# Fitting an antibody to a patchwork of greasy and charged side chains

A surface that mixes hydrocarbon with charge asks two things of a binder: cover the greasy side chains, and leave the charged ones either in water or beside a suitable partner. This site on a transcriptional regulator, possibly a single domain of it, posed that problem. Its strands displayed methionine, isoleucine and tryptophan among arginines and acidic residues. Nothing here rests on measured binding, as all structures and outcomes were predicted.

Target sequence: MTIHTYTDLPLVDRAAFELACARHGFAPMQFDIRGEADPNDPEHGDMLIVRRGAWAQAYRIDARGQWLRQFEVDLNGRFFRQAPHA

Starting antibody Fv: VH: QVQLQQSGPRLVRPSQTLSLTCAISGDSSSNSFYFVSWIRQSPSRGLEWLGRTLAAVNVLNDYAVSVKSRITVNPDTSRNQFTLQLNSVTPEDTALYYCARFPIKAHGSDDPYSAYWGQGTLVTVSS VL: QSALTQPASVSGSPGQSITISCTGTSSDIGGGNPVNWYQQHPDKAPKVLLYEDSKRPSGVSSRFSGSKSGNTASLTISGLQAEDQADYHCSSQSDDDLTVFGGGTKLTVL

The two are predicted to dock like this:
Amino acid sequence: MTIHTYTDLPLVDRAAFELACARHGFAPMQFDIRGEADPNDPEHGDMLIVRRGAWAQAYRIDARGQWLRQFEVDLNGRFFRQAPHA
Amino acid sequence: QVQLQQSGPRLVRPSQTLSLTCAISGDSSSNSFYFVSWIRQSPSRGLEWLGRTLAAVNVLNDYAVSVKSRITVNPDTSRNQFTLQLNSVTPEDTALYYCARFPIKAHGSDDPYSAYWGQGTLVTVSS
Amino acid sequence: QSALTQPASVSGSPGQSITISCTGTSSDIGGGNPVNWYQQHPDKAPKVLLYEDSKRPSGVSSRFSGSKSGNTASLTISGLQAEDQADYHCSSQSDDDLTVFGGGTKLTVL
Repeated sequence: MTIHTYTDLPLVDRAAFELACARHGFAPMQFDIRGEADPNDPEHGDMLIVRRGAWAQAYRIDARGQWLRQFEVDLNGRFFRQAPHA
Repeated sequence: QVQLQQSGPRLVRPSQTLSLTCAISGDSSSNSFYFVSWIRQSPSRGLEWLGRTLAAVNVLNDYAVSVKSRITVNPDTSRNQFTLQLNSVTPEDTALYYCARFPIKAHGSDDPYSAYWGQGTLVTVSS
Repeated sequence: QSALTQPASVSGSPGQSITISCTGTSSDIGGGNPVNWYQQHPDKAPKVLLYEDSKRPSGVSSRFSGSKSGNTASLTISGLQAEDQADYHCSSQSDDDLTVFGGGTKLTVL
């Protein structure tokens, strides 16, 4: 499956992403998510580049949802900084 | 192995466009995503980051606020080349310009961090 | 203020340890912003010495170490050697801009 943008992600992944954002005070629309072929395994793996403003991180997509756990570690660790408070 | 070769004019007149090219060559074992960044250096301002582009199919650019209205980085990933354009230059844009490649490590990756710099191009803006 | 503050110069004798500071604000260092360090010899491009505060790229000696506390990052060079004589720059990814640099520190080895 080729993933280019957020809407190409499985519904389960999109729901979990939006919940992770909510848990950490982020709006999902603050992020730009784009898919790329894994340069180390272009035939079998996809990577997501997830970015909020200048802060960009790459995650490997797998069937176990591991990228979402890694994303939430990054949210908690303030890799994407702190969400603005209203 | 990985080499960044810079090219472009060294003298540019005020109000014209400064254009520099960064060509990346060498061992293609770069199996990661990376940004190509442009950084300049002058005695009065030291190192200044200008902008970057993601070297991937889905191109993403970020520019420093101070130059955002005048700068473009144009990737040519098929030739592994990246062009900086800075419009409407003044003598304050006189500097030593570098391109540099910085990796984006995948989360949890143990791949080595590798960064590479071009040789630098001294650009003088003068009439 | 987007620029980070470094001392203009530092000196030390071979075998000693020296520390170079890099001070910013809560929006460019103090919020957990990653800090990089660069070594630049005369007439050469900078090279990354440390990234993400304290991580060493492959090939960088363990004599170079980094730390960060509050709004200040520090580079420590232990076992000072003649070839360590160079300019040292810090940078961070600030909340306001992608990368901001310190003014640089000239290290002289006596």

Antibody residues carry HC or LC for the heavy or light chain, and residues without a chain label belong to the target. Numbering runs sequentially along each chain and follows no antibody scheme.

## Design 1: HC p.Phe35Leu + LC p.Gly32Asp

HC Phe35, in CDR-H1, rested against Ala56, while LC Gly32, in CDR-L1, grazed Arg81. Changing both lowered predicted affinity, so the starting design stayed. No reliable binding arrangement emerged, leaving it unclear whether the lost ring, the added acid or both were responsible.

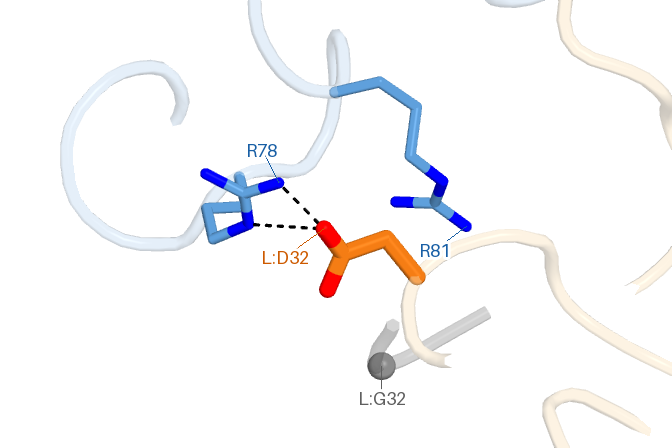
LC p.Gly32Asp near Arg78 and Arg81, with the old side chain in gray, the new one in orange and target residues in blue. Each close-up shows one of several predicted models, with close polar atoms joined by dashes; a bond that most other predictions lack is treated as absent in the text.

## Design 2: HC p.Ala106Ile

The methyl group of HC Ala106, in CDR-H3, only just reached Met47, Gln57 and Ala58. Isoleucine was superior by the score and was carried forward. It settled against Met47, and that hydrophobic contact probably outweighed the loss of a backbone hydrogen bond from HC Asn31 to Asn40.

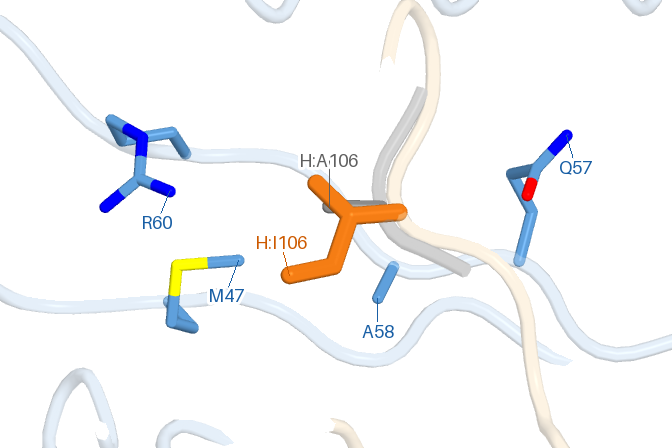
HC p.Ala106Ile with Met47, Gln57, Ala58 and Arg60.

## Design 3: LC p.Gly32Pro

In the best design so far, the backbone of LC Gly32 hydrogen-bonded to Arg81. Proline left predicted affinity about the same and was not adopted. It kept the bond and laid its ring against Arg81, while HC His107 lost contact with Val73. The gain and loss may have cancelled.

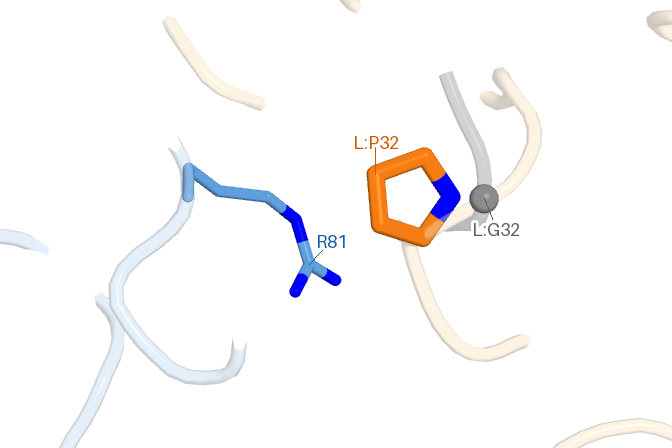
LC p.Gly32Pro beside Arg81.

## Design 4: HC p.Asn58His + LC p.Asp97Ser

HC Asn58, in CDR-H2, leaned on Arg34 and hydrogen-bonded to Glu36 and the Gly35 backbone. LC Asp97, in CDR-L3, brushed Ala54. The pair was roughly level by the score, and neither change was kept.

Histidine preserved the hydrogen bonds and traded Arg34 for His4, while serine made no lasting contact. Similar bonding at one position and little to lose at the other could explain the tie.

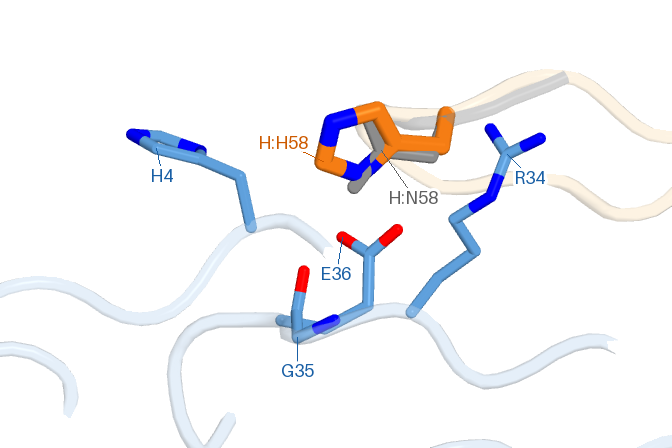
HC p.Asn58His among His4, Arg34, Gly35 and Glu36.

## Design 5: HC p.Val57Arg + HC p.Val59Pro

These CDR-H2 valines engaged the target through backbone hydrogen bonds, HC Val57 with Glu36 and HC Val59 with Arg34. Predicted affinity increased, and both changes entered the best design so far.

Both bonds survived. Arginine added a salt bridge to Asp46, a hydrogen bond to the Gly35 backbone and packing against Glu36 and Ala37. A long, positive side chain plausibly suited this acidic patch, and proline may have stiffened the loop, but their contributions were not separated.

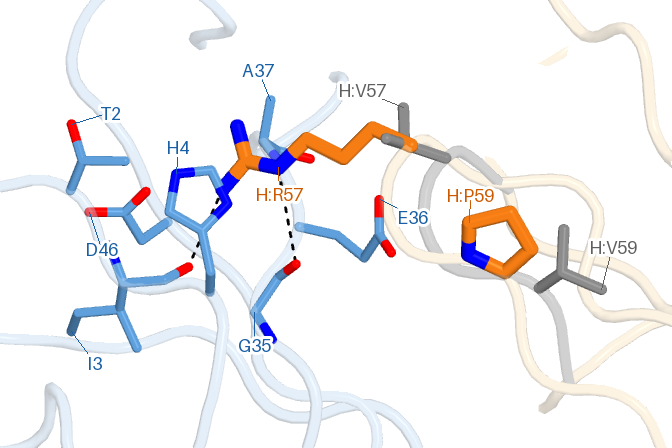
HC p.Val57Arg + HC p.Val59Pro with target residues including Gly35, Glu36, Ala37 and Asp46.

## Design 6: HC p.Asn58Ser + HC p.Ile106Thr

HC Asn58 touched Arg34 and hydrogen-bonded to Gly35 and Glu36, while HC Ile106 lay against Met47 and Ala58. The smaller pair was expected to bind about equally well and was set aside.

Serine retained only the backbone bond to Glu36, and threonine only the Ala58 contact. Other contacts shifted, and gains such as a salt bridge between HC Arg57 and Glu36 may have compensated.

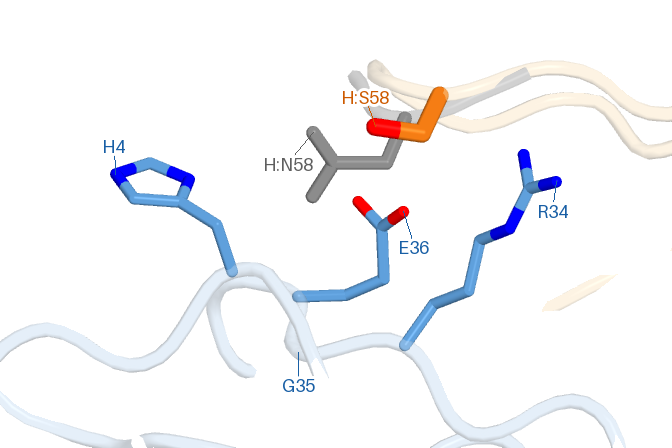
HC p.Asn58Ser with His4, Arg34, Gly35 and Glu36.

## Design 7: HC p.Ile104Thr

HC Ile104, in CDR-H3, pressed against Gln57. With threonine, the design was expected to be a weaker binder, so isoleucine stayed. The new residue had no persistent target contact. Although also branched, threonine is shorter and more polar, and it probably could not fill the same space against the strand.

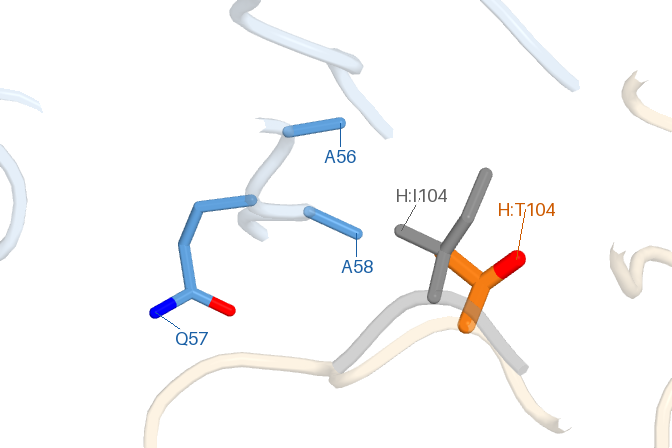
HC p.Ile104Thr beside Ala56, Gln57 and Ala58.

## Design 8: HC p.Leu60Tyr

In CDR-H2, HC Leu60 sat against Arg51. Tyrosine made no clear difference to predicted affinity, and leucine was retained. The tyrosine touched both Arg34 and Arg51 and hydrogen-bonded to the latter. That bond may have done little more than replace the ones both groups could make with water.

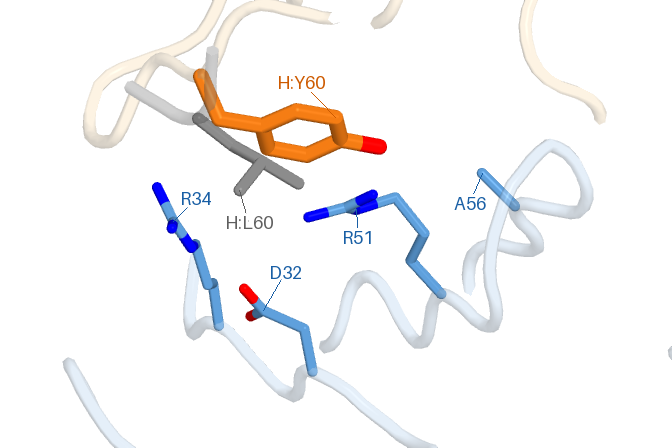
HC p.Leu60Tyr with Asp32, Arg34, Arg51 and Ala56.

## Design 9: HC p.Lys105Leu

HC Lys105, in CDR-H3, shared a backbone-to-backbone hydrogen bond with Ala58. Leucine proved inferior by the score and was dropped. The bond persisted and HC Leu60 even gained contact with Arg34, so the contacts did not explain the decline.

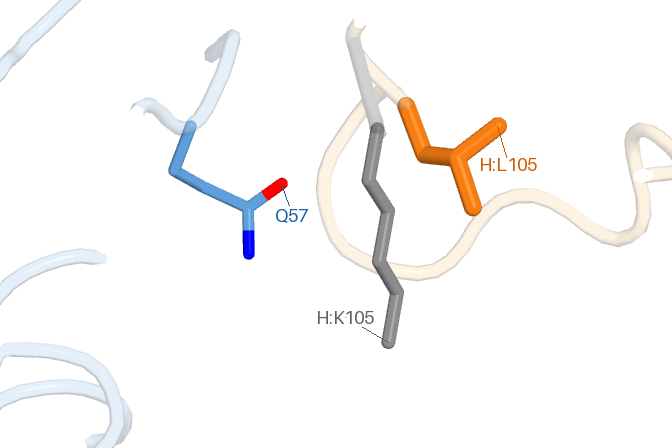
HC p.Lys105Leu near Gln57.

## Design 10: LC p.Asn33Gln

LC Asn33, in CDR-L1, lay against Trp55. Predicted affinity decreased with glutamine, and asparagine stayed. Despite its extra methylene, glutamine made only glancing contact with Trp55, suggesting that the shorter amide fitted better beside the ring.

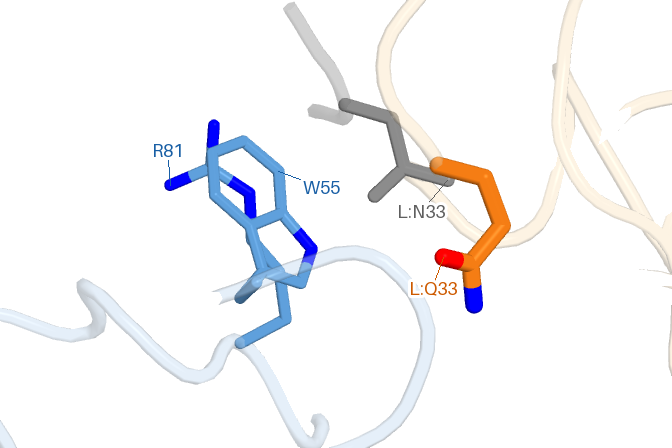
LC p.Asn33Gln with Trp55 and Arg81.

## Design 11: HC p.Lys105Trp

HC Lys105, bonded through its backbone to Ala58, was next replaced with tryptophan. The result was comparable by the score and was not kept. The backbone bond held, while HC Arg52 gained contact with Ala54 and HC Leu60 with Arg34. Since tryptophan is also uncharged, lost charge alone seemed unlikely to explain the leucine result.

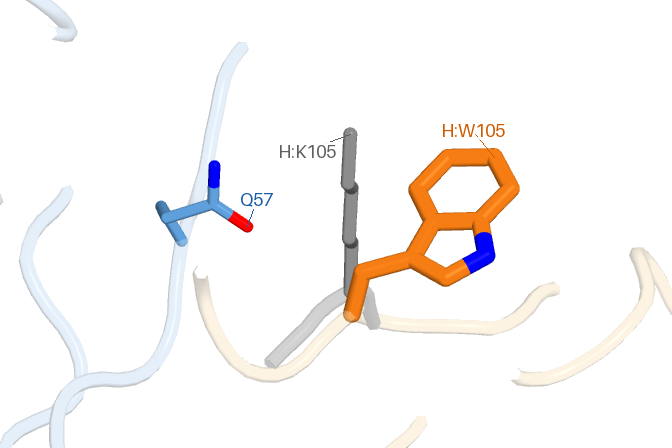
HC p.Lys105Trp near Gln57.

## Design 12: HC p.Ile106Trp

HC Ile106 nestled against Met47 and Ala58. Tryptophan gave a predicted weaker binder and was discarded. It kept both contacts and reached Pro39, but the backbone bond between HC Lys105 and Ala58 disappeared. The bulky ring may have nudged CDR-H3 out of alignment with the target strand.

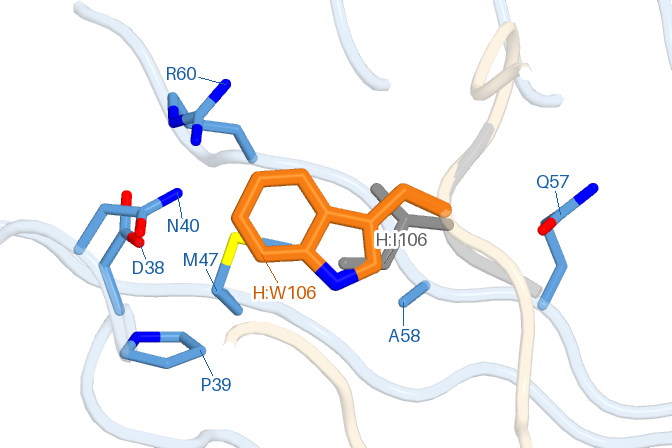
HC p.Ile106Trp with target residues including Pro39, Met47 and Ala58.

## Design 13: HC p.Ile106Tyr

Tyrosine then took the place of HC Ile106 against Met47 and Ala58. Predicted affinity fell, leaving isoleucine in place. Tyrosine held those contacts and both touched and hydrogen-bonded to Arg60, yet HC Phe33 lost its contact with Ala58. Both aromatic replacements thus appeared to gain reach by crowding a neighbour.

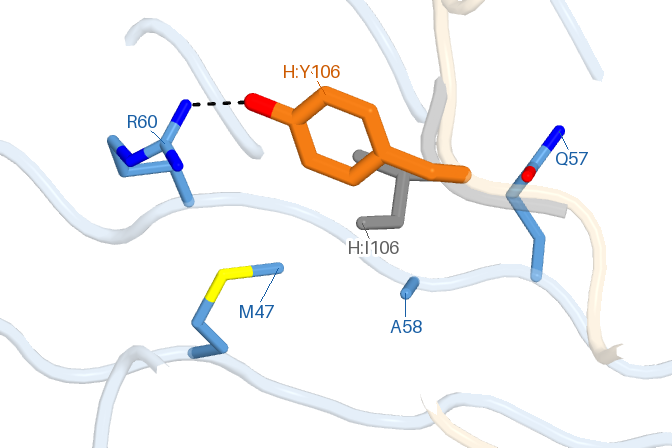
HC p.Ile106Tyr with Met47, Gln57, Ala58 and Arg60.

## Design 14: HC p.Arg52Thr

HC Arg52, in CDR-H2, placed a positive charge close to the target's Arg51. The threonine variant was expected to be a stronger binder and became the best design so far.

Threonine made no stable target contact, so relief of charge repulsion was a likely reason. Its surroundings also rearranged: HC Phe35 met Arg51, HC Ser32 met Pro39 and HC Leu54 met Arg34, while HC Asn58 gave up its packing against Arg34 and its bonds to Gly35 and Glu36.

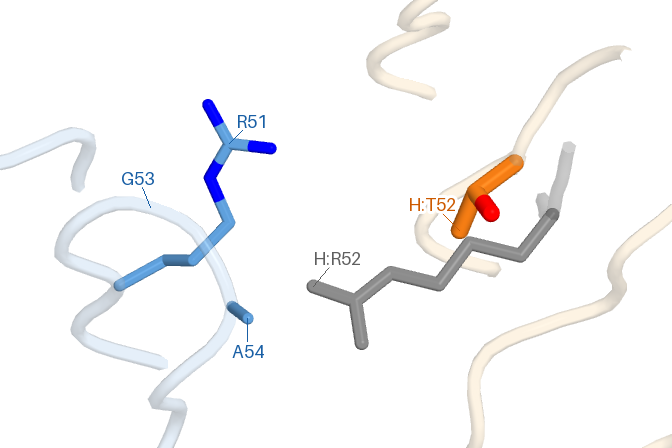
HC p.Arg52Thr opposite Arg51, Gly53 and Ala54.

## Design 15: LC p.Gln93Asp

LC Gln93, in CDR-L3, touched Gly53 and Ala54 in a target loop and hydrogen-bonded to the Ala54 backbone. Aspartate raised predicted affinity and was kept.

It lost that bond and sat against Ala54 and Trp55. Meanwhile, LC Ser94 paired its backbone with that of Ala54, LC Pro34 reached Arg81, and LC Asp95 packed against the target's Arg52. The shorter side chain may have let the light chain settle closer, with a charge suited to this arginine-rich area.

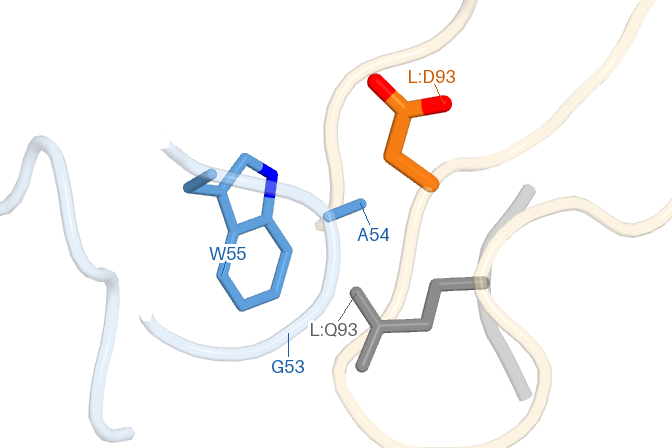
LC p.Gln93Asp beside Gly53, Ala54 and Trp55.

## Design 16: HC p.Ala55His + LC p.Asn33Trp

HC Ala55, in CDR-H2, skimmed Glu36, and LC Asn33 rested on Trp55. Enlarging both was far inferior by the score, and the pair was rejected. The complex could not be modelled with confidence. Crowding was plausible, given the earlier glutamine result at LC Asn33, but neither change could be blamed alone.

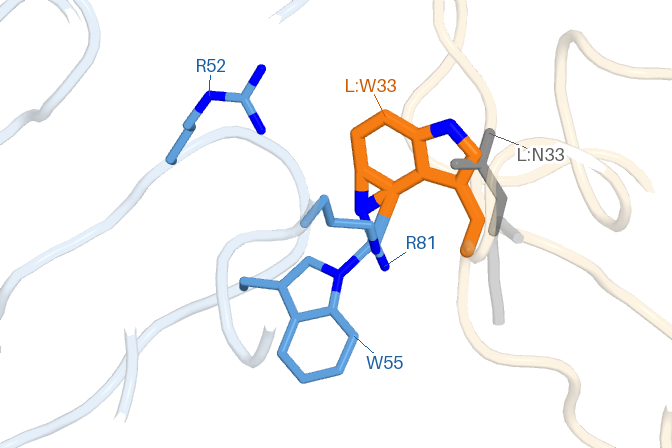
LC p.Asn33Trp with the target's Arg52, Trp55 and Arg81.

## Design 17: LC p.Asp95Glu

LC Asp95, in CDR-L3, contacted Trp55 and the target's Arg52, forming a salt bridge with the latter. Predicted affinity was essentially unchanged with glutamate, so aspartate remained. The longer acid kept these interactions, although HC Ala56 slipped off Glu36 and LC Pro34 off Arg81. The salt bridge apparently tolerated either length.

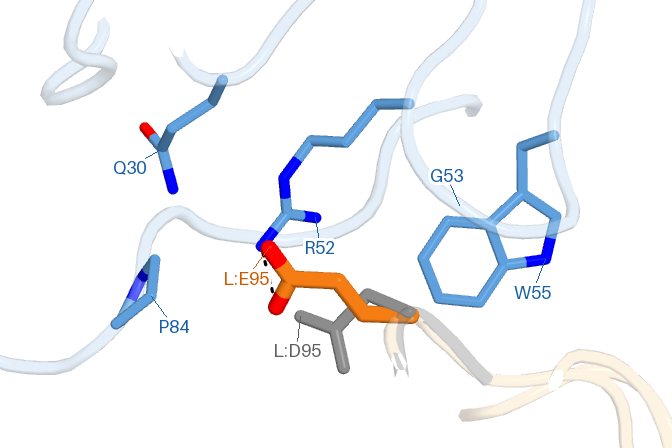
LC p.Asp95Glu with target residues including Arg52, Gly53 and Trp55.

## The best design overall

Design 15 finished on top, far superior to the start by the score and with a confidently predicted interface. It carried HC p.Arg52Thr + HC p.Val57Arg + HC p.Val59Pro + HC p.Ala106Ile + LC p.Gln93Asp.

Final sequence: VH: QVQLQQSGPRLVRPSQTLSLTCAISGDSSSNSFYFVSWIRQSPSRGLEWLGTTLAARNPLNDYAVSVKSRITVNPDTSRNQFTLQLNSVTPEDTALYYCARFPIKIHGSDDPYSAYWGQGTLVTVSS VL: QSALTQPASVSGSPGQSITISCTGTSSDIGGGNPVNWYQQHPDKAPKVLLYEDSKRPSGVSSRFSGSKSGNTASLTISGLQAEDQADYHCSSDSDDDLTVFGGGTKLTVL

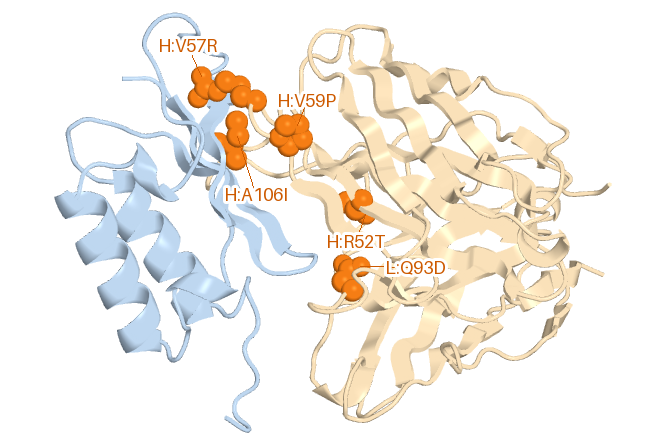
The whole final complex, with the target in pale blue, the binder in pale orange and side chains that differ from the start as orange spheres.

## What this target wants from a binder

The predictions favored hydrophobic side chains fitted closely to the target's strands. HC Phe33 covered Met47 and Ile49, HC Phe35 met Arg51 and Ala56, and HC Ile104 spanned Ile49, Ala56 and Gln57. At HC position 106, medium size was preferred to alanine or a large ring. The backbones of HC Lys105 and HC His107 paired with Ala58, and the histidine, which was never varied, also hydrogen-bonded to Asp74 on a helix.

Around this core, the predictions favored complementary charges. HC Arg57, introduced together with HC Pro59, faced Asp46, while the framework residue HC Asp62 faced Arg51 and an acid at LC position 95 faced the target's Arg52. Beside Trp55, the short polar side chains of LC Asn33 and LC Asp93 each did better than glutamine.

The predictions disfavored a positive charge at HC position 52 next to Arg51, a smaller polar residue at HC 104, leucine at HC 105, aromatic bulk at HC 106 and extra length at LC 33. Added contacts alone did not reliably raise predicted affinity, so each side chain was best judged by its size, its charge and its effect on its neighbours.